# Antibody Fv designs against a Neptuniibacter nucleotidyltransferase domain-containing protein

The starting design was an antibody Fv that sat mainly against loops of its target, a nucleotidyltransferase domain-containing protein from Neptuniibacter. All structures were modelled, and all effects on binding were predicted from their scores rather than measured.

Target sequence: MTNQQLAKQLGINTATLLDLQQILSTHLSSKNIVNAFGSRSRGNAKKFSDLDLCITGDSLSYTQLAKIKEELSESDIPIFVEVTQETDLSDSFKQAIKEDFINIPF

Starting design: VH: QVQLKESGPGLVAPSQSLSITCTVSGFSLTSYPVNWIRQPPGKGLEWLGMILDRGKTIYNSALKSRLSITKDNSKSQVFLKMNSLQTDDTARYYCARMYEGEDDNTYLDYWGQGTLVTVSA VL: DIQMTQTTSSLSASLGDRVTISCRASHDIDNYLNWYQQKPDGTLKLLIYYASSLHSGVPSRFSGSGSGTDYSLTISNLEQEDVATYFCQQSYDYRLTFGGGTKLEIK

Here is the predicted structure of the unmutated complex.
């Protein structure tokens, strides 16, 4: 899937996707996977809906996750990007969102 | 009925800060974004930024370093602050409500009457 | 950022005329274009959203058309109350931009 196709599926512009990917690559390693879920992954988001992300793979410390959230908040990305990691989620919530996952490469 | 009203200082000296309040009625700030737009005398409209219903702000990229938009949902007020004013910041300043439709349509359906701000020594 | 251009800054027409105001975007905006009327006293009012959809309470003599980068507002059967400046505005991007405006006068 090209970045143009992924941005269209998530209902965001390509510049926003590229900014997101740059931030992720700065803070994460090849042992991490990032998936979108929620309304943007299902294709029914509104223009300003949040982008919900789940990080899997190697666990992040609280400080590492906070730095990602801070950089996203301070970036030119115009929507809220909600970031969680899988290890912080309840089993029931993890199962609820897995059907929605769309991979965001970085 | 939906109304927006701007209240500002009228006259401000260069290098000072501008503060304008948009007081709204007939809708909740938790349900609708509010935008700020200005118009220099004899010129067109310039979008300054918006505050979304959940509080995220988006700014005109050229003015971002000088702008701050905040709100108080319980007082039905949106605030515009602009730092380091110069004479070319003289304009009529408007606030406007944004409607979000089903097909990602967004538009400014209600506008305040605007308040003139003059930046002069 | 997406630049919006209204090449005609002013135009004059007679009562009853049909006038067309043009707006061009620097990028394809996929019909996410709105039209606003500013009366001489400075009050602003939405006319058209999504290129061609008439906002509630707007007279049917106003219509919008276009696609891609090229859009138009048409006023049929021009009336005195139509003396105003007309602005296009794109809502494709998160950051909004307006055209420079077209001032309409009745001769």
């Amino acid at each position: 899937m090209t970045n143009q196709q992924l941005a269209k599926q998530l209902g965001i512009n390509t510049a926003t996707l590229l900014d997101l990917q740059q931030i992720l690559s700065t803070h994460l390693s090849s042992k991490n996977i990032v998936n979108a879920f929620g309304s943007r992954s299902r294709g029914n988001a509104k223009k300003f809906s949040d982008l919900d992300l789940c990080i899997t793979g190697d666990s992040l410390s609280y400080t590492q996750l906070a730095k990602i959230k801070e950089e996203l908040s301070e970036s030119d990305i115009p929507i809220f990007v909600e970031v969680t990691q899988e290890t912080d989620l309840s089993d029931s919530f993890k199962q609820a969102i897995k059907e929605d996952f769309i991979n965001i490469p970085f | 009925q939906v109304q927006l009203k701007e209240s500002g200082p009228g006259l401000v000296a260069p290098s000072q800060s501008l503060s304008i309040t948009c007081t709204v009625s007939g809708f909740s700030l938790t349900s609708y974004p509010v935008n700020w737009i200005r118009q220099p005398p004899g010129k067109g409209l310039e979008w300054l930024g918006m505050i979304l219903d959940r509080g995220k702000t988006i700014y005109n990229s050229a003015l971002k370093s000088r702008l701050s938009i905040t709100k108080d949902n319980s007082k039905s007020q949106v605030f515009l602050k602009m730092n380091s004013l110069q004479t070319d910041d003289t304009a009529r300043y408007y606030c406007a409500r944004m409607y979000e439709g089903e097909d990602d349509n967004t538009y400014l359906d209600y506008w305040g009457q605007g308040t003139l701000v003059t930046v002069s020594a | 950022d997406i630049q919006m251009t209204q090449t005609t800054s002013s135009l004059s027409a007679s009562l009853g005329d049909r006038v067309t105001i043009s707006c061009r975007a620097s990028h394809d905006i996929d019909n996410y274009l709105n039209w606003y009327q500013q009366k001489p006293d400075g009050t602003l009012k939405l006319l058209i959203y999504y290129a061609s959809s008439l906002h509630s309470g707007v007279p049917s003599r106003f219509s919008g058309s276009g696609s891609g980068t090229d859009y138009s507002l048409t006023i049929s059967n021009l009336e005195q109350e139509d003396v105003a400046t007309y602005f296009c505005q794109q809502s494709y991007d998160y950051r909004l931009t307006f055209g420079g405006g077209t001032k309409l006068e009745i001769k």

Numbering runs sequentially along each chain. Heavy-chain M50, L52 and I58 and light-chain Y94 gathered around target F48, while CDR-H3 and CDR-L3 hydrogen-bonded to target K47. Heavy-chain R54 and K64 formed salt bridges with target D50 and D76, respectively.

1. Light-chain Y94F, in CDR-L3, left predicted binding about the same, and the starting design remained the baseline. Phenylalanine kept the tyrosine's packing against target K47, F48, P78 and I79 and also reached I12. The hydroxyl apparently added little at this stage.

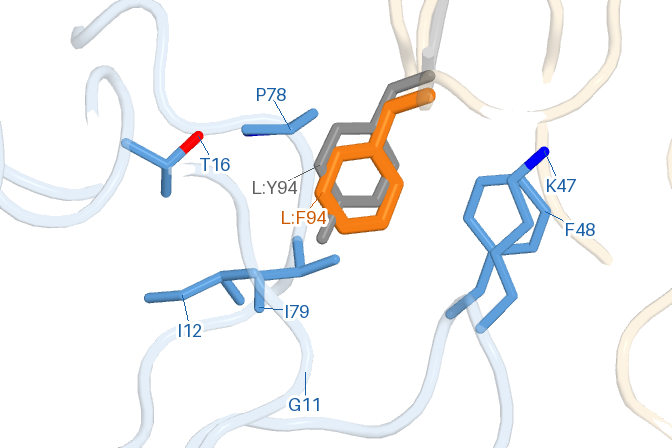
Light-chain Y94F is shown with the old side chain in gray, the new one in orange, and target residues including I12, K47, F48 and P78 in blue. The close-ups each come from a single predicted structure, whose polar contacts are dashed; the description keeps to bonds found in a majority of the models.

2. Heavy-chain D104F, in CDR-H3, was predicted to strengthen binding and gave a new baseline. The aspartate had touched target K47 and hydrogen-bonded to its backbone, whereas the ring lay across target G11, A45, K46 and K47. Heavy-chain E100 also came against target F48. Broader nonpolar contact probably outweighed the losses, which included the salt bridge from heavy-chain K64.

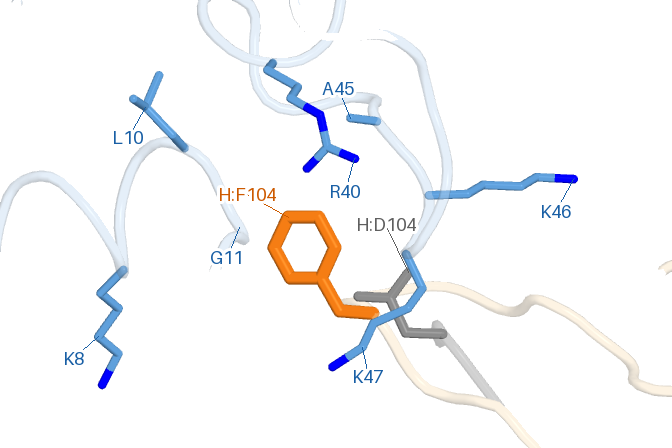
Heavy-chain D104F is shown beside target G11, A45, K46 and K47.

3. The design with heavy-chain R54H, in CDR-H2, was inferior by the score and was dropped. In the baseline, arginine paired with both D50 and E82 of the target and rested on F80. Histidine only grazed target F48 and D50. Being shorter and mostly uncharged, it was probably a poor partner for the two acids.

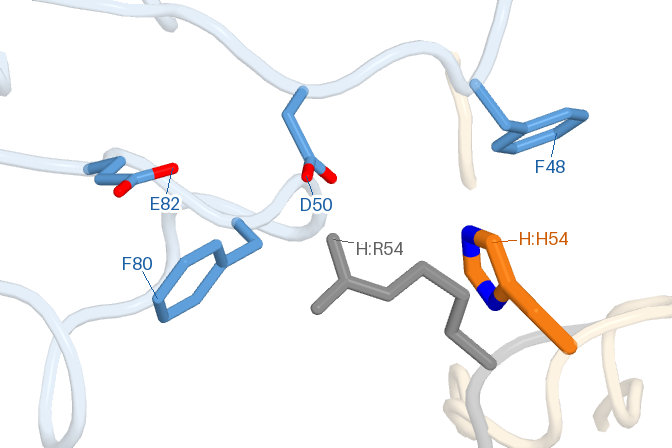
Heavy-chain R54H appears with target F48, D50, F80 and E82.

4. Heavy-chain P33L, I58V and F104L, in CDR-H1, CDR-H2 and CDR-H3 respectively, were together superior by the score, and all were carried forward. Heavy-chain L33 reached target F48, where proline had made no lasting contact. Heavy-chain V58 kept target P78 but lost F48, and packing at heavy-chain 104 narrowed to target G11. Light-chain Y94 gained a hydrogen bond to the backbone of target N13. The new contacts may have helped, but no single substitution could be credited.

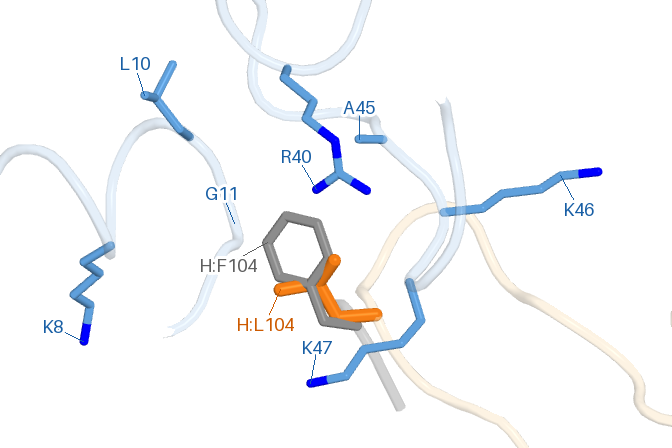
Heavy-chain F104L is drawn near target G11, A45, K46 and K47.

5. Heavy-chain M98L, in CDR-H3, scored level with the baseline and was not adopted. Both side chains lay against target F48, which suggests that either hydrophobic residue could fill this space.

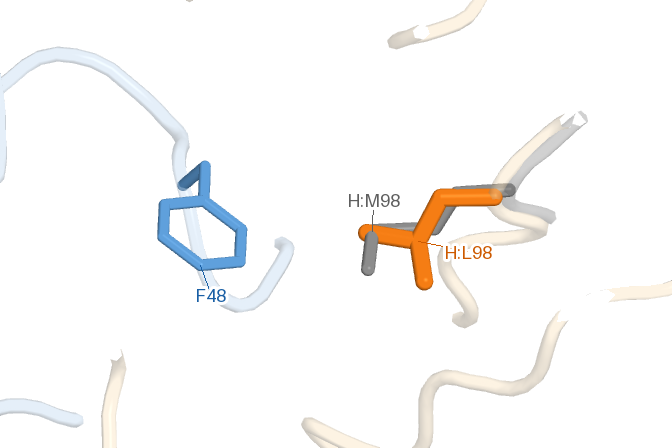
Heavy-chain M98L is shown next to target F48.

6. Heavy-chain D103G, in CDR-H3, was predicted to weaken binding, so the aspartate stayed. It had only brushed target A45, while glycine made backbone-to-backbone hydrogen bonds with target A45 and K47. However, light-chain Y92 and Y94 lost their hydrogen bonds to target K47 and N13, and heavy-chain E102 came off target K46. Those losses, or a more flexible loop, may have cost more than the new bonds returned.

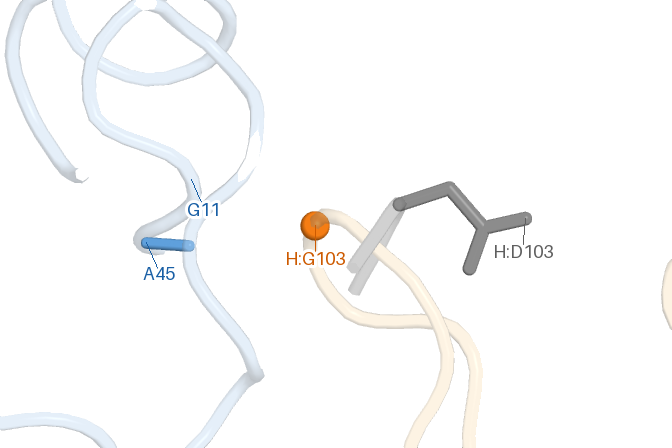
Heavy-chain D103G is shown near target G11 and A45, with the old binder superimposed on the new pose.

7. With heavy-chain E100Y, in CDR-H3, the design was inferior by the score, and the baseline stood. Glutamate had lain against target K46 and F48 and hydrogen-bonded to the F48 backbone. Tyrosine kept only the packing on F48. A new salt bridge between light-chain D30 and target K8, among other gains, apparently did not compensate.

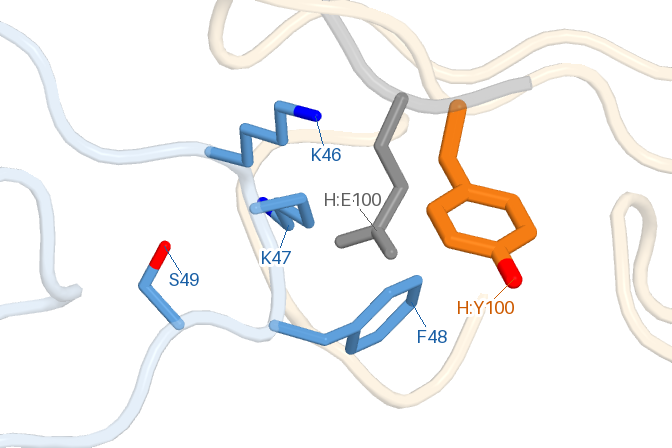
Heavy-chain E100Y appears beside target K46, K47, F48 and S49.

8. Heavy-chain T106Y, in CDR-H3, was predicted to strengthen binding and entered the baseline. Threonine had contacted target K47 alone, whereas tyrosine spanned K47 and F48. A broad ring plausibly suited both the lysine's hydrocarbon stem and the neighbouring phenyl group. Elsewhere, heavy-chain L52 reached target I79, and light-chain R95 hydrogen-bonded to the backbone of target D76.

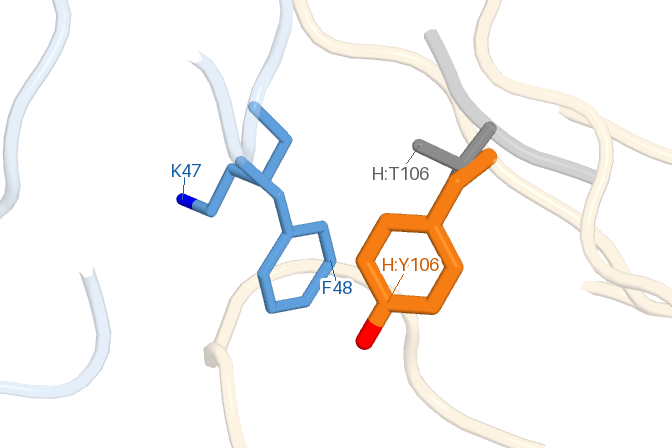
Heavy-chain T106Y is drawn with target K47 and F48.

9. Light-chain D93S, in CDR-L3, was far inferior by the score and was discarded. The aspartate had hydrogen-bonded to target N13. The serine design could not be placed reliably on the target, so its contacts were unknown. A shorter, neutral side chain might miss that bond, though this alone hardly explains so large a drop.

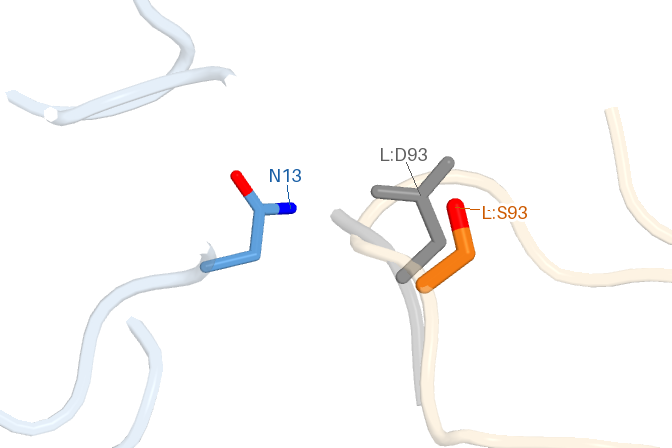
Light-chain D93S is shown near target N13.

10. Combining heavy-chain L52Y and V58Y in CDR-H2 with M98S in CDR-H3 was predicted to weaken binding greatly, and none was kept. In the baseline, heavy-chain L52 had touched target F48 and I79, V58 had touched target P78, and M98 had touched target F48. Modelling gave no trustworthy arrangement for the new complex. The tyrosines may have crowded this patch while serine removed nonpolar surface, but their effects could not be separated.

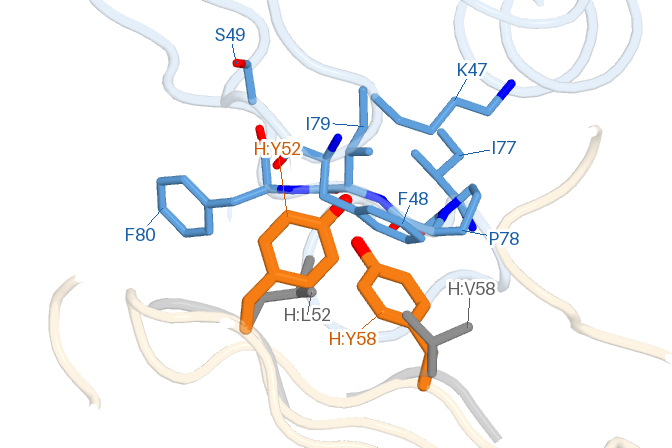
Heavy-chain V58Y and L52Y are overlaid on the earlier design's pose near target F48, P78, I79 and F80.

11. Heavy-chain E100G made the design far inferior by the score, leaving the baseline unchanged. Glycine merely skimmed target K47 and F48, giving up the glutamate's packing and its hydrogen bond to the F48 backbone. The binder also shifted, and heavy-chain L52, K56 and L104 lost contacts with target I79, S73 and K46, respectively. Together with design 7, this suggested that the glutamate helped hold CDR-H3 against the target loop.

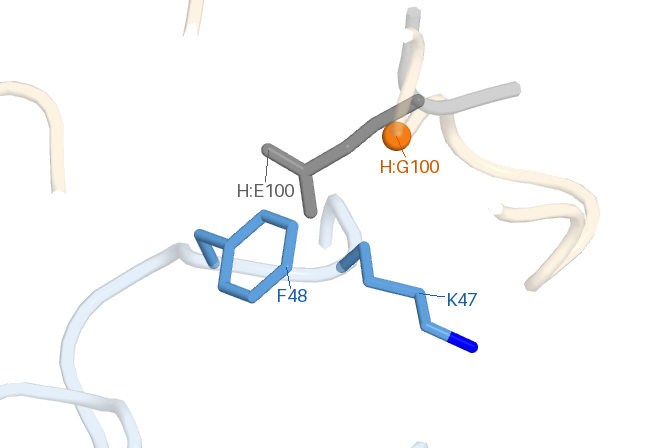
Heavy-chain E100G is shown by target K47 and F48, with the old binder superimposed on the new pose.

12. Heavy-chain R54K made no appreciable difference to the score, and arginine was retained. Lysine preserved the salt bridges to target D50 and E82 and the contact with F80, so a long, positively charged side chain seemed sufficient.

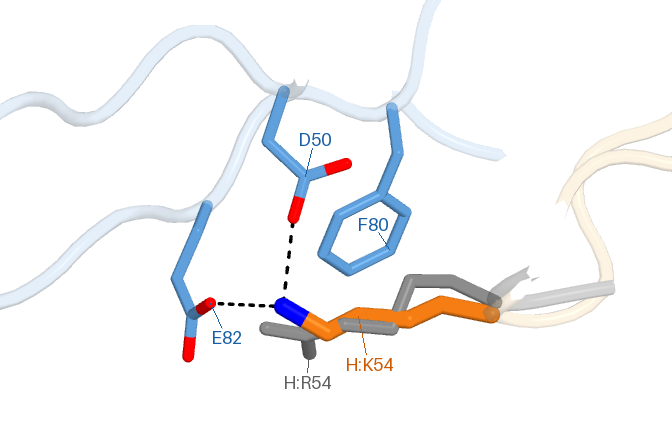
Heavy-chain R54K appears with target D50, F80 and E82.

13. Heavy-chain R54Y was predicted to weaken binding sharply and was set aside. Tyrosine made only marginal contact with target D50, losing the salt bridges and the packing on target F80. Light-chain Y94 also lost its hold on target N13. Alongside the histidine and lysine designs, this pointed to a need for positive charge with enough reach.

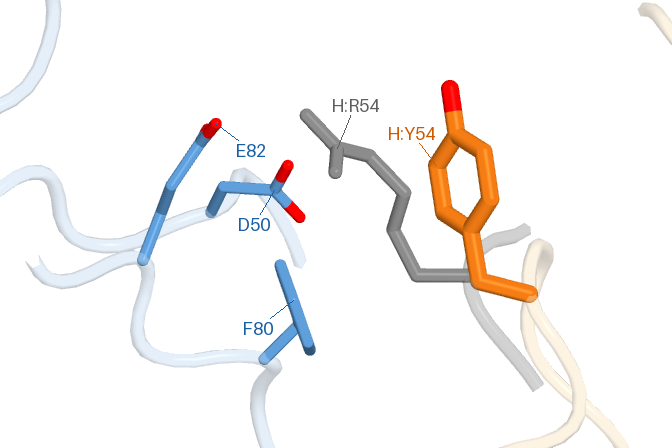
Heavy-chain R54Y is drawn beside target D50, F80 and E82.

14. A design joining heavy-chain Y106F with light-chain D93E and Y94V was far inferior by the score and did not replace the baseline. Heavy-chain F106 still covered target K47 and F48. Light-chain E93 lost the hydrogen bond to target N13 and scarcely reached K47. Light-chain V94 kept target F48 and P78 but gave up N13, K47 and I79. The lost contacts made the light-chain substitutions the likelier cause, although none of the three was tested alone.

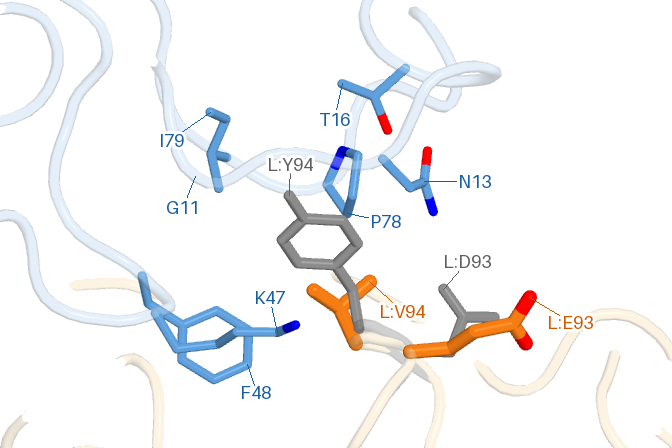
Light-chain Y94V and D93E are shown with target N13, K47, F48, P78 and I79.

15. Heavy-chain L104A was predicted to weaken binding substantially, so leucine remained. By this stage the leucine lay against target G11, K46 and K47, of which alanine reached only K47. Light-chain R95 also lost its hydrogen bond to the backbone of target D76. As in design 2, a sizeable hydrophobic side chain appeared to suit this position.

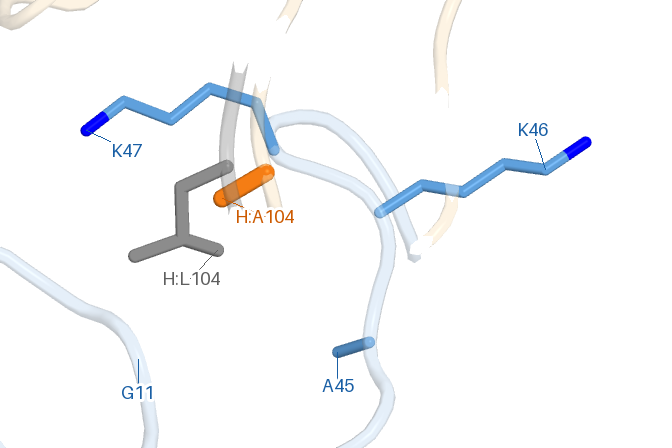
Heavy-chain L104A appears near target G11, A45, K46 and K47.

Design 8 was the best overall, far superior to the start by the score, and its interface was modelled with confidence. It carried heavy-chain P33L, I58V, D104L and T106Y, with the light chain unchanged.

Final design: VH: QVQLKESGPGLVAPSQSLSITCTVSGFSLTSYLVNWIRQPPGKGLEWLGMILDRGKTVYNSALKSRLSITKDNSKSQVFLKMNSLQTDDTARYYCARMYEGEDLNYYLDYWGQGTLVTVSA VL: DIQMTQTTSSLSASLGDRVTISCRASHDIDNYLNWYQQKPDGTLKLLIYYASSLHSGVPSRFSGSGSGTDYSLTISNLEQEDVATYFCQQSYDYRLTFGGGTKLEIK

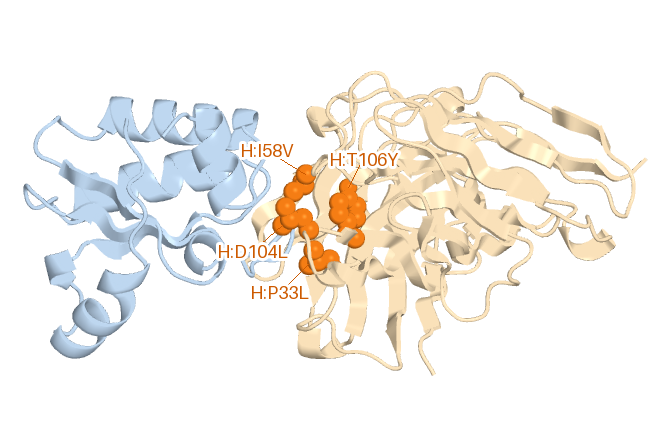
The final complex is shown with the target in pale blue, the binder in pale orange, and side chains that differ from the start as orange spheres.

The predictions favored a binder that enclosed target K47 and F48 and the nearby P78 and I79 with nonpolar side chains. Heavy-chain L33, M50, L52, V58 and M98 lined this patch, and leucine served equally at heavy-chain 98. Single substitutions supported tyrosine at heavy-chain 106 and a large hydrophobic residue, leucine or phenylalanine, at heavy-chain 104. Light-chain 94 accepted tyrosine or phenylalanine, though these were compared before the tyrosine's hydrogen bond to target N13 appeared.

Around that core, the predictions favored arginine or lysine at heavy-chain 54 for target D50 and E82, glutamate at heavy-chain 100 for the target F48 backbone, and aspartate at light-chain 93 for target N13. Heavy-chain K56 and K64 and light-chain R95 made polar contacts along target L72 to I77, but were never varied.

The predictions disfavored histidine or tyrosine at heavy-chain 54, tyrosine or glycine at heavy-chain 100, glycine at heavy-chain 103, alanine at heavy-chain 104 and serine at light-chain 93. Tyrosines at heavy-chain 52 and 58, serine at heavy-chain 98, glutamate at light-chain 93 and valine at light-chain 94 also scored poorly, but were seen only in combinations.